# Tuning a helical minibinder against a DsrE family protein

The target was a DsrE family protein from Candidatus Manganitrophaceae bacterium, possibly one domain of a longer chain.

Target sequence: MKIGILMSTGPEHQNGHTVFALTEAFLATSHEVHLFLMDDGIFHIVKKNKIGIVAKLEKLLSKQMCVSICTQSAEKRGISESETLSGVQWLSQHTLARIVADSDRFLSFGT

Its binding site combined a helical face, running from Q14 to T29, with strand residues I3 and F106 to F109 and nearby loop residues such as M1, H31 and R105. The binder, a 94-residue minibinder, met this surface with its second and third helices.

Starting binder: SNEHKKEFKQILKKILDHFPEDSDPYIILKKVFDELIKQLDAGMGSLSNFINIVRQVLDFLREDGKETGELSQEDLDFLKSMDNALIKLKEKVN

Structure prediction before any mutation:
């Protein structure tokens, strides 16, 4: 089963811990996960942000998990590609609609 | 309130106790519930948001169980009853 997850809250929000726990459980039960980060959610993949899920995501990215971010959200926040985890796709907001359409199930984690 | 947090934990326990420990629903629920209880005990986040998260996970399990045929109608009815209990709890929290 292909599962899409939107997270729009930053590392300071409880959602990051919950999304990581869900992702681990979905991968352990043979699901594929596509995590899409927008708004403050992009800070989860900033290399220097120690309270995000960056290091945990790096261990998962080479498997049944894909991570992407909204380019517009990163540009508005002055975040360059060199500051982020490698292997993350930079995508437009149109891609969110495609992720939803291609997912068997979709979960959203916002404010 | 501490009363609503206790009620939330009781609902989570009832959900977990329903499923065999080696089942996919149990594996998913246990991982998520352990994390939510940890956050709740640390005073992090809001109970309303925790309820919304659990409701999304229950909805996922119901849809996956229907599509795969791995959940009985009794399992689906149980999950719906737990979702209803969470709706009622959320109304008290607001």
């Amino acid at each position: 089963m292909k599962i899409g997850i939107l997270m729009s809250t930053g590392p300071e929000h409880q959602n990051g811990h919950t999304v990581f726990a869900l992702t681990e459980a979905f991968l352990a039960t043979s699901h594929e996960v596509h995590l899409f980060l927008m708004d403050d959610g992009i800070f989860h993949i900033v290399k220097k942000n120690k309270i995000g899920i960056v290091a945990k995501l790096e261990k998962l990215l080479s498997k049944q998990m894909c991570v992407s971010i909204c380019t517009q959200s990163a540009e508005k926040r002055g975040i360059s590609e060199s500051e982020t985890l490698s292997g993350v796709q930079w995508l437009s907001q149109h891609t969110l609609a495609r992720i939803v359409a291609d997912s068997d199930r979709f979960l959203s984690f916002g404010t | 309130s501490n009363e609503h947090k206790k009620e939330f934990k009781q609902i989570l326990k009832k959900i977990l106790d329903h499923f065999p420990e080696d089942s996919d629903p149990y594996i998913i629920l246990k991982k998520v519930f352990d994390e939510l209880i940890k956050q709740l005990d640390a005073g992090m986040g809001s109970l309303s948001n925790f309820i919304n998260i659990v409701r999304q996970v229950l909805d996922f399990l119901r849809e996956d169980g229907k599509e795969t045929g791995e959940l009985s109608q009794e399992d689906l009815d149980f999950l719906k009853s737990m979702d209803n209990a969470l709706i009622k709890l959320k109304e008290k929290v607001n």

Every structure and outcome here came from computation, not experiment. Each variant was built on the running best and compared with it, and substitutions always refer to the binder.

## 1. E35K/F50Y

E35, in helix 2, lay against the target's H17 and A21, while F50, in helix 3, touched its Q14. The variant scored below the starting design and was not carried forward. It had no reliable placement on the target, so neither the charge reversal nor the added hydroxyl could be singled out.

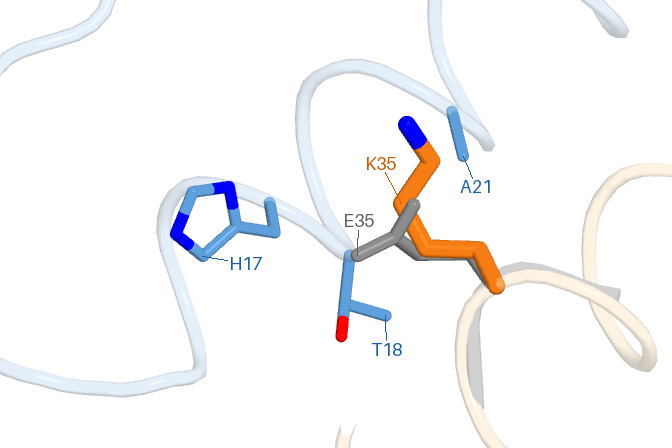
E35K laid onto the earlier design's pose near target H17, T18 and A21, with the old side chain gray, the new one orange and target residues blue. Throughout, dashed lines are the polar contacts of just the one model drawn; the text follows the consensus of the predictions, so the two can differ.

## 2. M44K/M82Q

The loop residue M44 grazed the target's Q14 and H17, and M82, in helix 4, made no lasting contact. Predicted binding was improved, and this became the running best. Neither new side chain engaged the target steadily, so the contacts did not explain the gain.

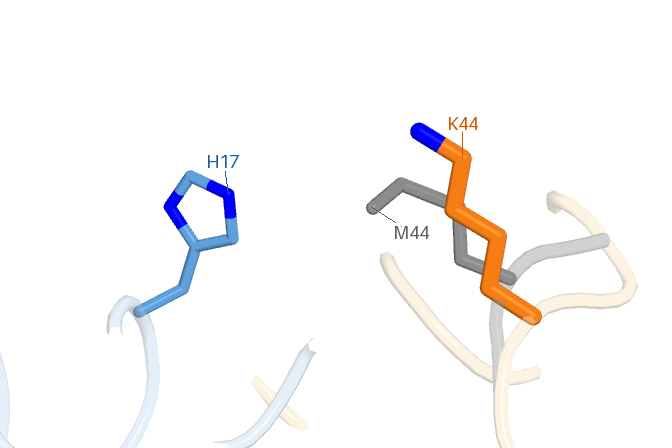
M44K beside target H17.

## 3. E35L

This substitution put leucine in place of the glutamate that rested on target H17 and A21. Predicted binding was essentially unchanged, and E35 stayed. L35 touched the target's H17 and T18, while binder V57 picked up target L22. The position apparently did not need a negative charge, perhaps because packing mattered more.

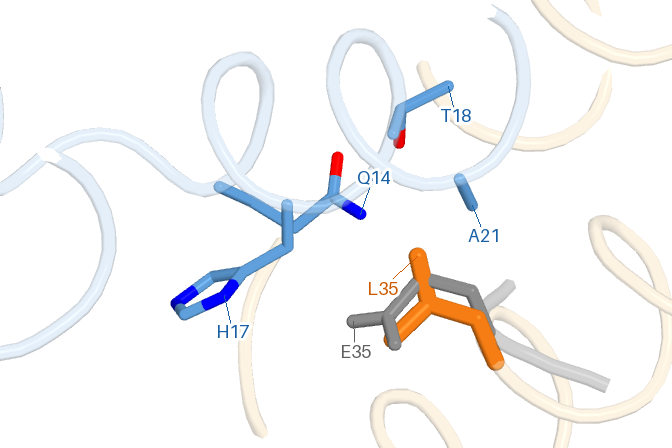
E35L among target Q14, H17, T18 and A21.

## 4. I27S/K31L

In helix 2, I27 leaned on target T29, while K31 lay across target A21, E24 and A25 and formed a salt bridge with E24. The pair was predicted to be very harmful and was dropped. No dependable bound arrangement emerged. Serine offers little nonpolar surface and leucine cannot pair with a carboxylate, so either change might have been responsible.

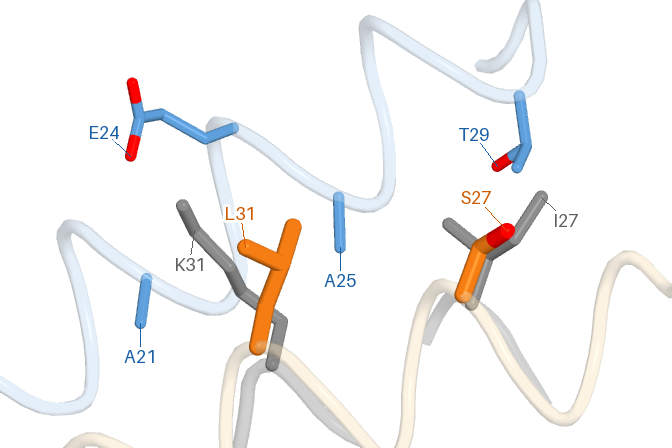
K31L and I27S with target A21, E24, A25 and T29.

## 5. I27W

Here I27, the partner of target T29, became the much larger tryptophan. The variant scored below the running best and was set aside. Its position on the target was uncertain, but the broad indole ring may have fitted poorly where a compact branched side chain had met threonine.

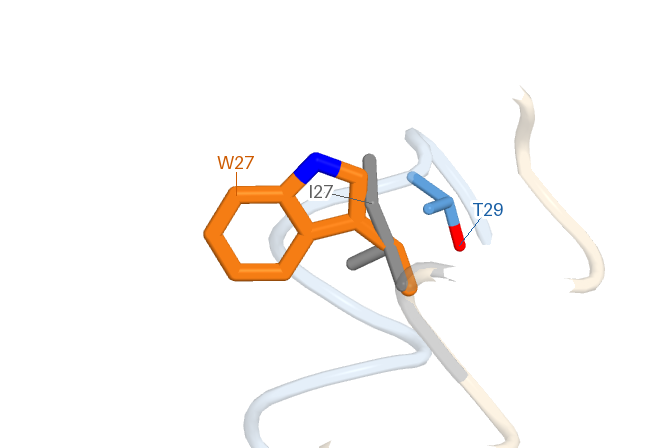
I27W next to target T29.

## 6. I28F/I53L

I28, in helix 2, nestled against the target's A25, F26 and T29, and I53, in helix 3, against its T18 and F109. Predicted binding was sharply reduced, so neither substitution was kept. The model could not dock the variant convincingly. Both positions stayed hydrophobic, suggesting a problem of shape at one or both.

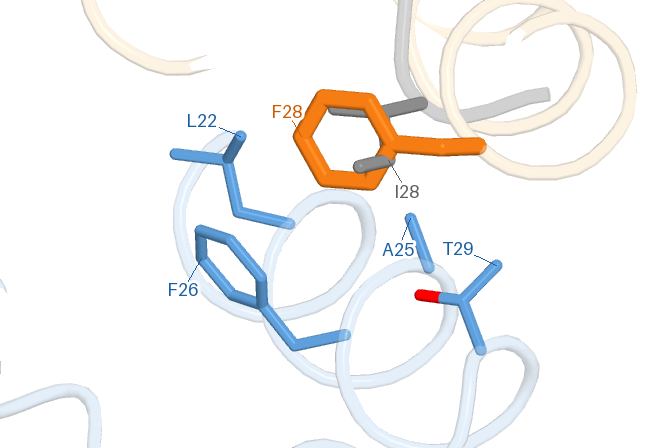
I28F facing target L22, A25, F26 and T29.

## 7. I53L

This variant changed only I53, which spanned T18 on the target's helix and F109 on its strand. It scored far below the running best and was discarded. Again there was no trustworthy pose. Leucine has the same atoms as isoleucine but branches one carbon farther out, so this spot probably demanded a precise shape. I53L alone could account for the previous result, leaving I28F unjudged.

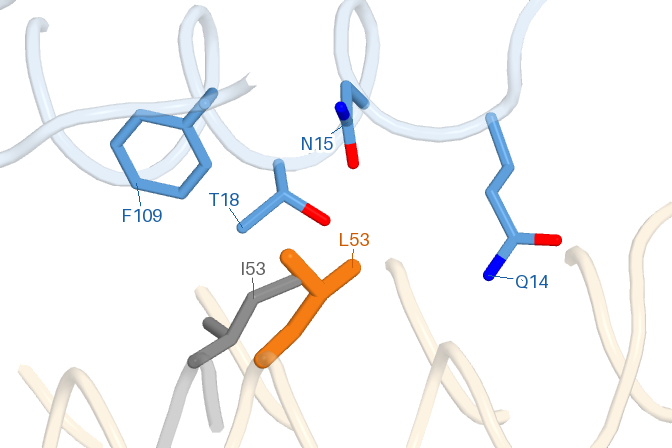
I53L with target Q14, N15, T18 and F109.

## 8. Q56Y/E63I

Both positions lay in helix 3. Q56 hydrogen-bonded to the backbone of target S108, and E63 met target R105 through packing, a salt bridge and a backbone hydrogen bond. The modelled interface deteriorated severely, and the pair was rejected. No clear binding geometry remained. Removing the amide and the carboxylate together may have cost two polar anchors, though their shares could not be separated.

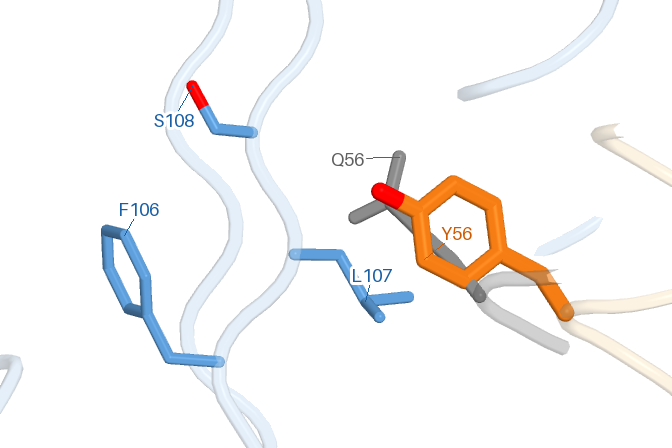
Q56Y alongside target F106, L107 and S108.

## 9. P25A

P25, near the start of helix 2, had no persistent contact with the target. Alanine there was predicted to be helpful and joined the running best. It made no steady contact either, and the binder lost F60's contact with target M1 and E63's salt bridge to target R105. The contacts offered no explanation, although removing proline's rigid ring might have let the helix settle differently.

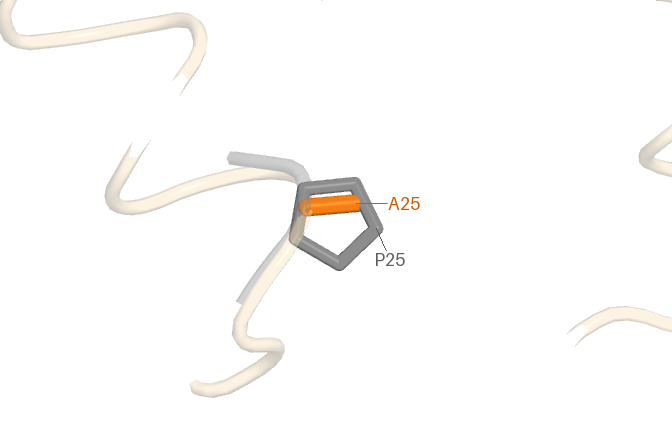
P25A, with no target residue close enough to draw.

## 10. F60Y

F60, in helix 3, sat among the target's I3, F26, H31 and R105. Adding a hydroxyl to its ring greatly reduced predicted binding, so phenylalanine stayed. Y60 kept all those neighbours and hydrogen-bonded to target H31, and binder E63 regained its salt bridge. The hydroxyl may have crowded this largely nonpolar pocket, or paid more to shed water than its bond returned. Extra contacts did not guarantee a better prediction.

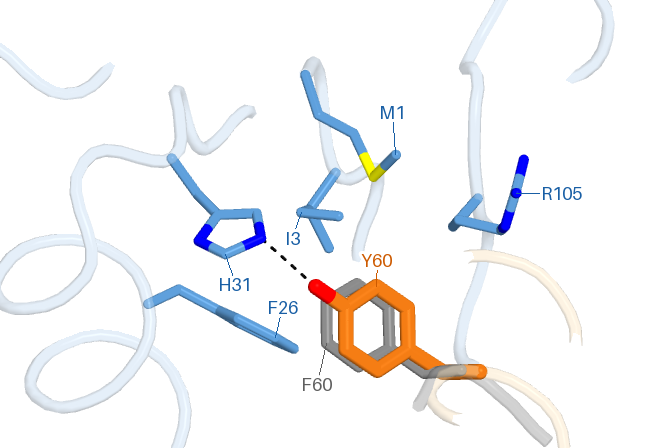
F60Y surrounded by target M1, I3, F26, H31 and R105.

## 11. V32G

V32, in helix 2, pressed on target L22, and glycine removed its side chain altogether. The modelled interface improved greatly, giving a new running best. G32 only brushed L22, but binder V57 now reached that residue, E35 gained target T18, and D64 hydrogen-bonded to target H31. Binder I53 and E63 lost their packing on target T18 and R105, respectively. Glycine usually destabilizes helices, but here the freed space plausibly let the binder seat more snugly.

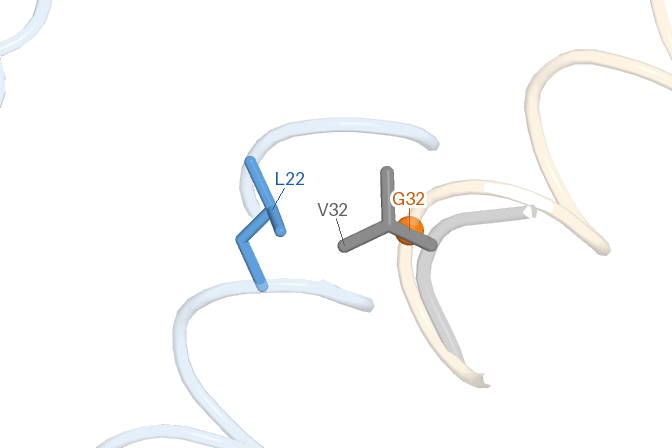
V32G opposite target L22.

## 12. D24S/I28W

D24, at the start of helix 2, touched target T29, and I28 lay on the target's A25, F26 and T29. Together the substitutions were predicted to be strongly harmful, and neither was retained. The complex could not be modelled with confidence. Tryptophan may have been too bulky for the space, though the lost aspartate could also have mattered.

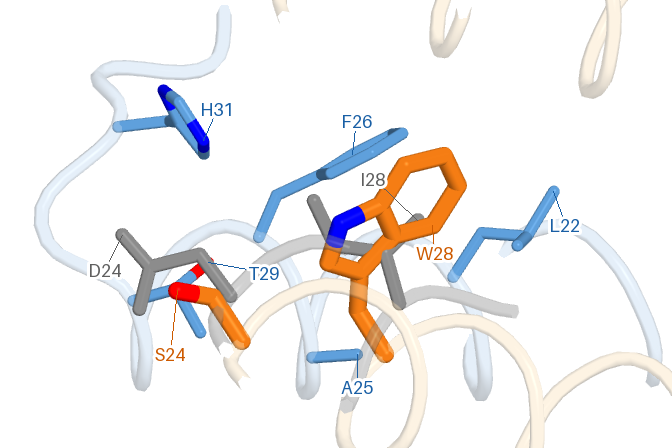
I28W and D24S near target L22, A25, F26, T29 and H31.

## 13. D24N/Q56T

D24 contacted target T29, while Q56 rested on target L107 and hydrogen-bonded to the S108 backbone. The variant scored far below the running best and went no further. N24 and T56 kept the packing, but the hydrogen bond disappeared. Binder E35 also lost target T18, while E63 formed a salt bridge with target R105. Threonine was probably too short to reach the strand's backbone, although D24N could have contributed.

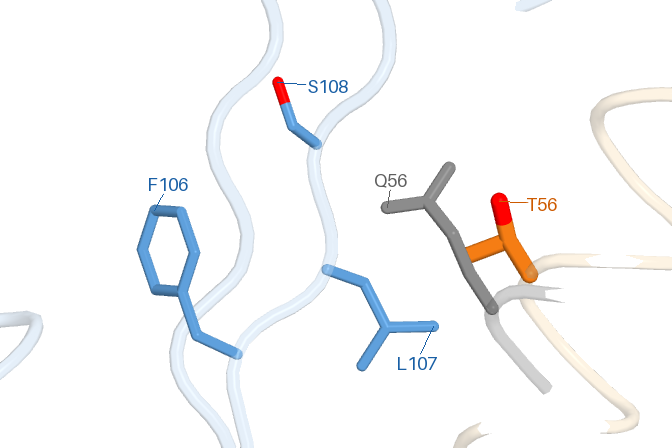
Q56T beside target F106, L107 and S108.

## 14. F50K/E70K

By this stage F50 no longer touched the target consistently, nor did the loop residue E70. Predicted binding was improved with lysine at both positions, and the pair was carried forward. Neither lysine found a steady partner. A change in overall charge or the removal of an unused aromatic ring might have helped, but the contacts gave no answer.

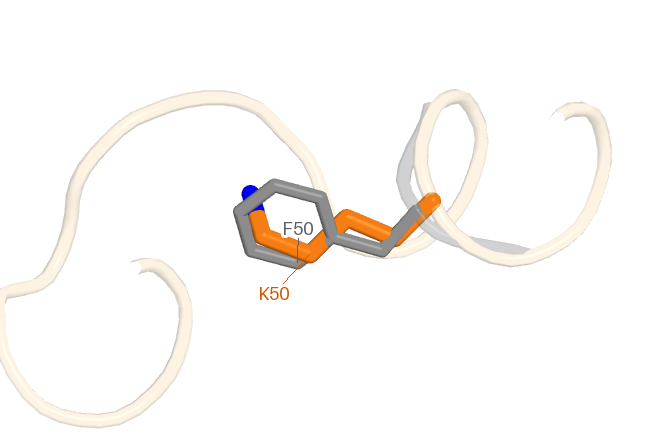
F50K, with no target residue within drawing range.

## 15. I27A/I28V

These substitutions trimmed the adjacent isoleucines that both met target T29, with I28 also covering target A25 and F26. The modelled interface deteriorated badly, and the isoleucines stayed. A27 only skimmed target A25 and T29, and V28 kept F26 and T29 but lost A25. Binder D24 lost target T29, K31 lost its packing on A25, and D64 lost its hydrogen bond to H31. Underfilling this patch seemed to loosen the surrounding interface.

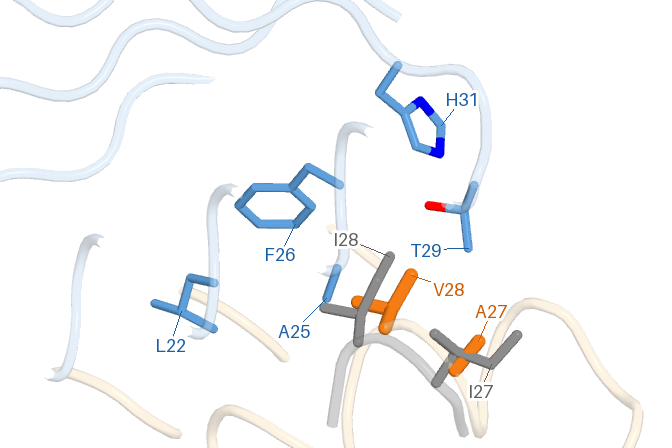
I28V and I27A with target L22, A25, F26, T29 and H31.

## 16. D64E

D64, in helix 3, hydrogen-bonded to target H31 and formed a salt bridge with target R105. Lengthening it by one methylene was predicted to be harmless but no real help, so aspartate remained. E64 kept the hydrogen bond and touched target M1 and H31, but the salt bridge went, as did binder I28's contact with target T29. Gains and losses apparently balanced.

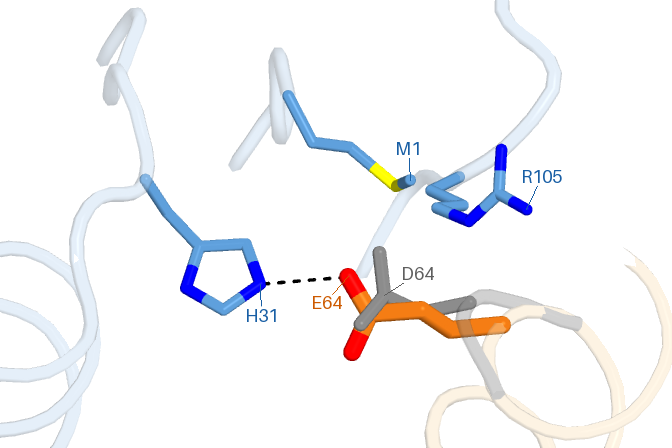
D64E near target M1, H31 and R105.

## 17. I28H/E35K

I28 was seated on the target's A25, F26 and T29, and E35 on its H17 and T18. Predicted binding was heavily reduced, and the pair was not adopted. The variant had no well-defined pose. A polar imidazole may have suited the nonpolar patch poorly, but lysine at 35 had also appeared in an earlier losing pair, so the cause remained open.

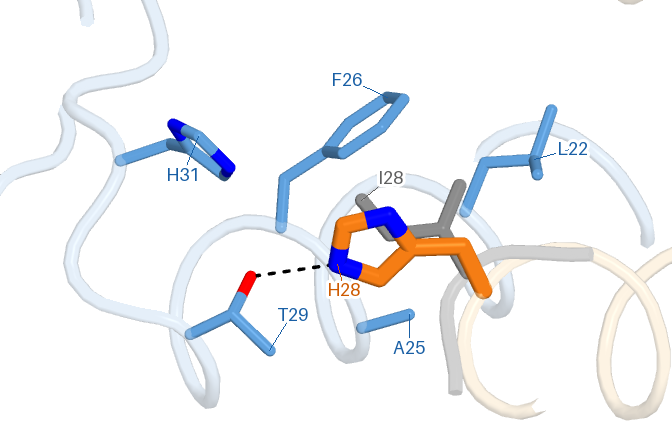
I28H facing target L22, A25, F26, T29 and H31.

## The resulting design

The best design was variant 14, carrying P25A/V32G/M44K/F50K/E70K/M82Q. It scored far above the start and had a confidently modelled interface, although none of its substituted residues made a steady target contact.

Final binder: SNEHKKEFKQILKKILDHFPEDSDAYIILKKGFDELIKQLDAGKGSLSNKINIVRQVLDFLREDGKETGKLSQEDLDFLKSQDNALIKLKEKVN

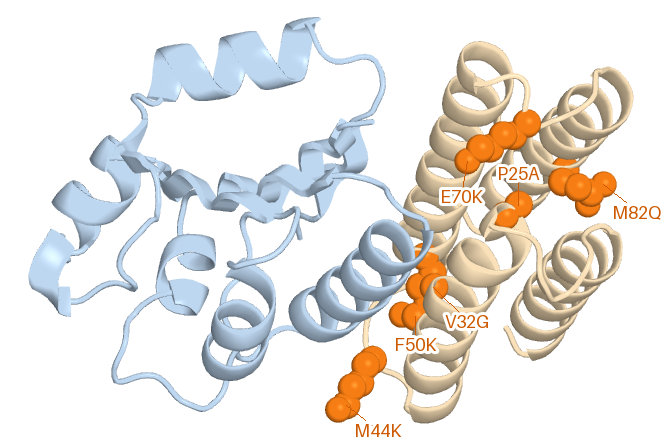
The whole final complex, with the target pale blue, the binder pale orange and side chains that differ from the start as orange spheres.

## What this target wants

The predictions favored closely fitted nonpolar side chains: isoleucine at binder 53 against target T18 and F109, phenylalanine at 60 among target I3, F26, H31 and R105, and isoleucines at 27 and 28 over the target's A25 to T29 patch. They also favored glycine over valine at 32, with binder V57 covering target L22.

Around this core, the favored design used binder K31 to pair with target E24, Q56 to reach the S108 backbone, and Q39 to hydrogen-bond with Q14 and T18. None of these was tested alone. Binder 64 accepted either acidic residue beside target H31, and 35 accepted glutamate or leucine.

The clearest things to avoid, according to the predictions, were leucine at 53, tyrosine at 60 and tryptophan at 27. Replacing I28, K31 or Q56, or placing lysine at 35, also looked risky, though that evidence came only from paired substitutions.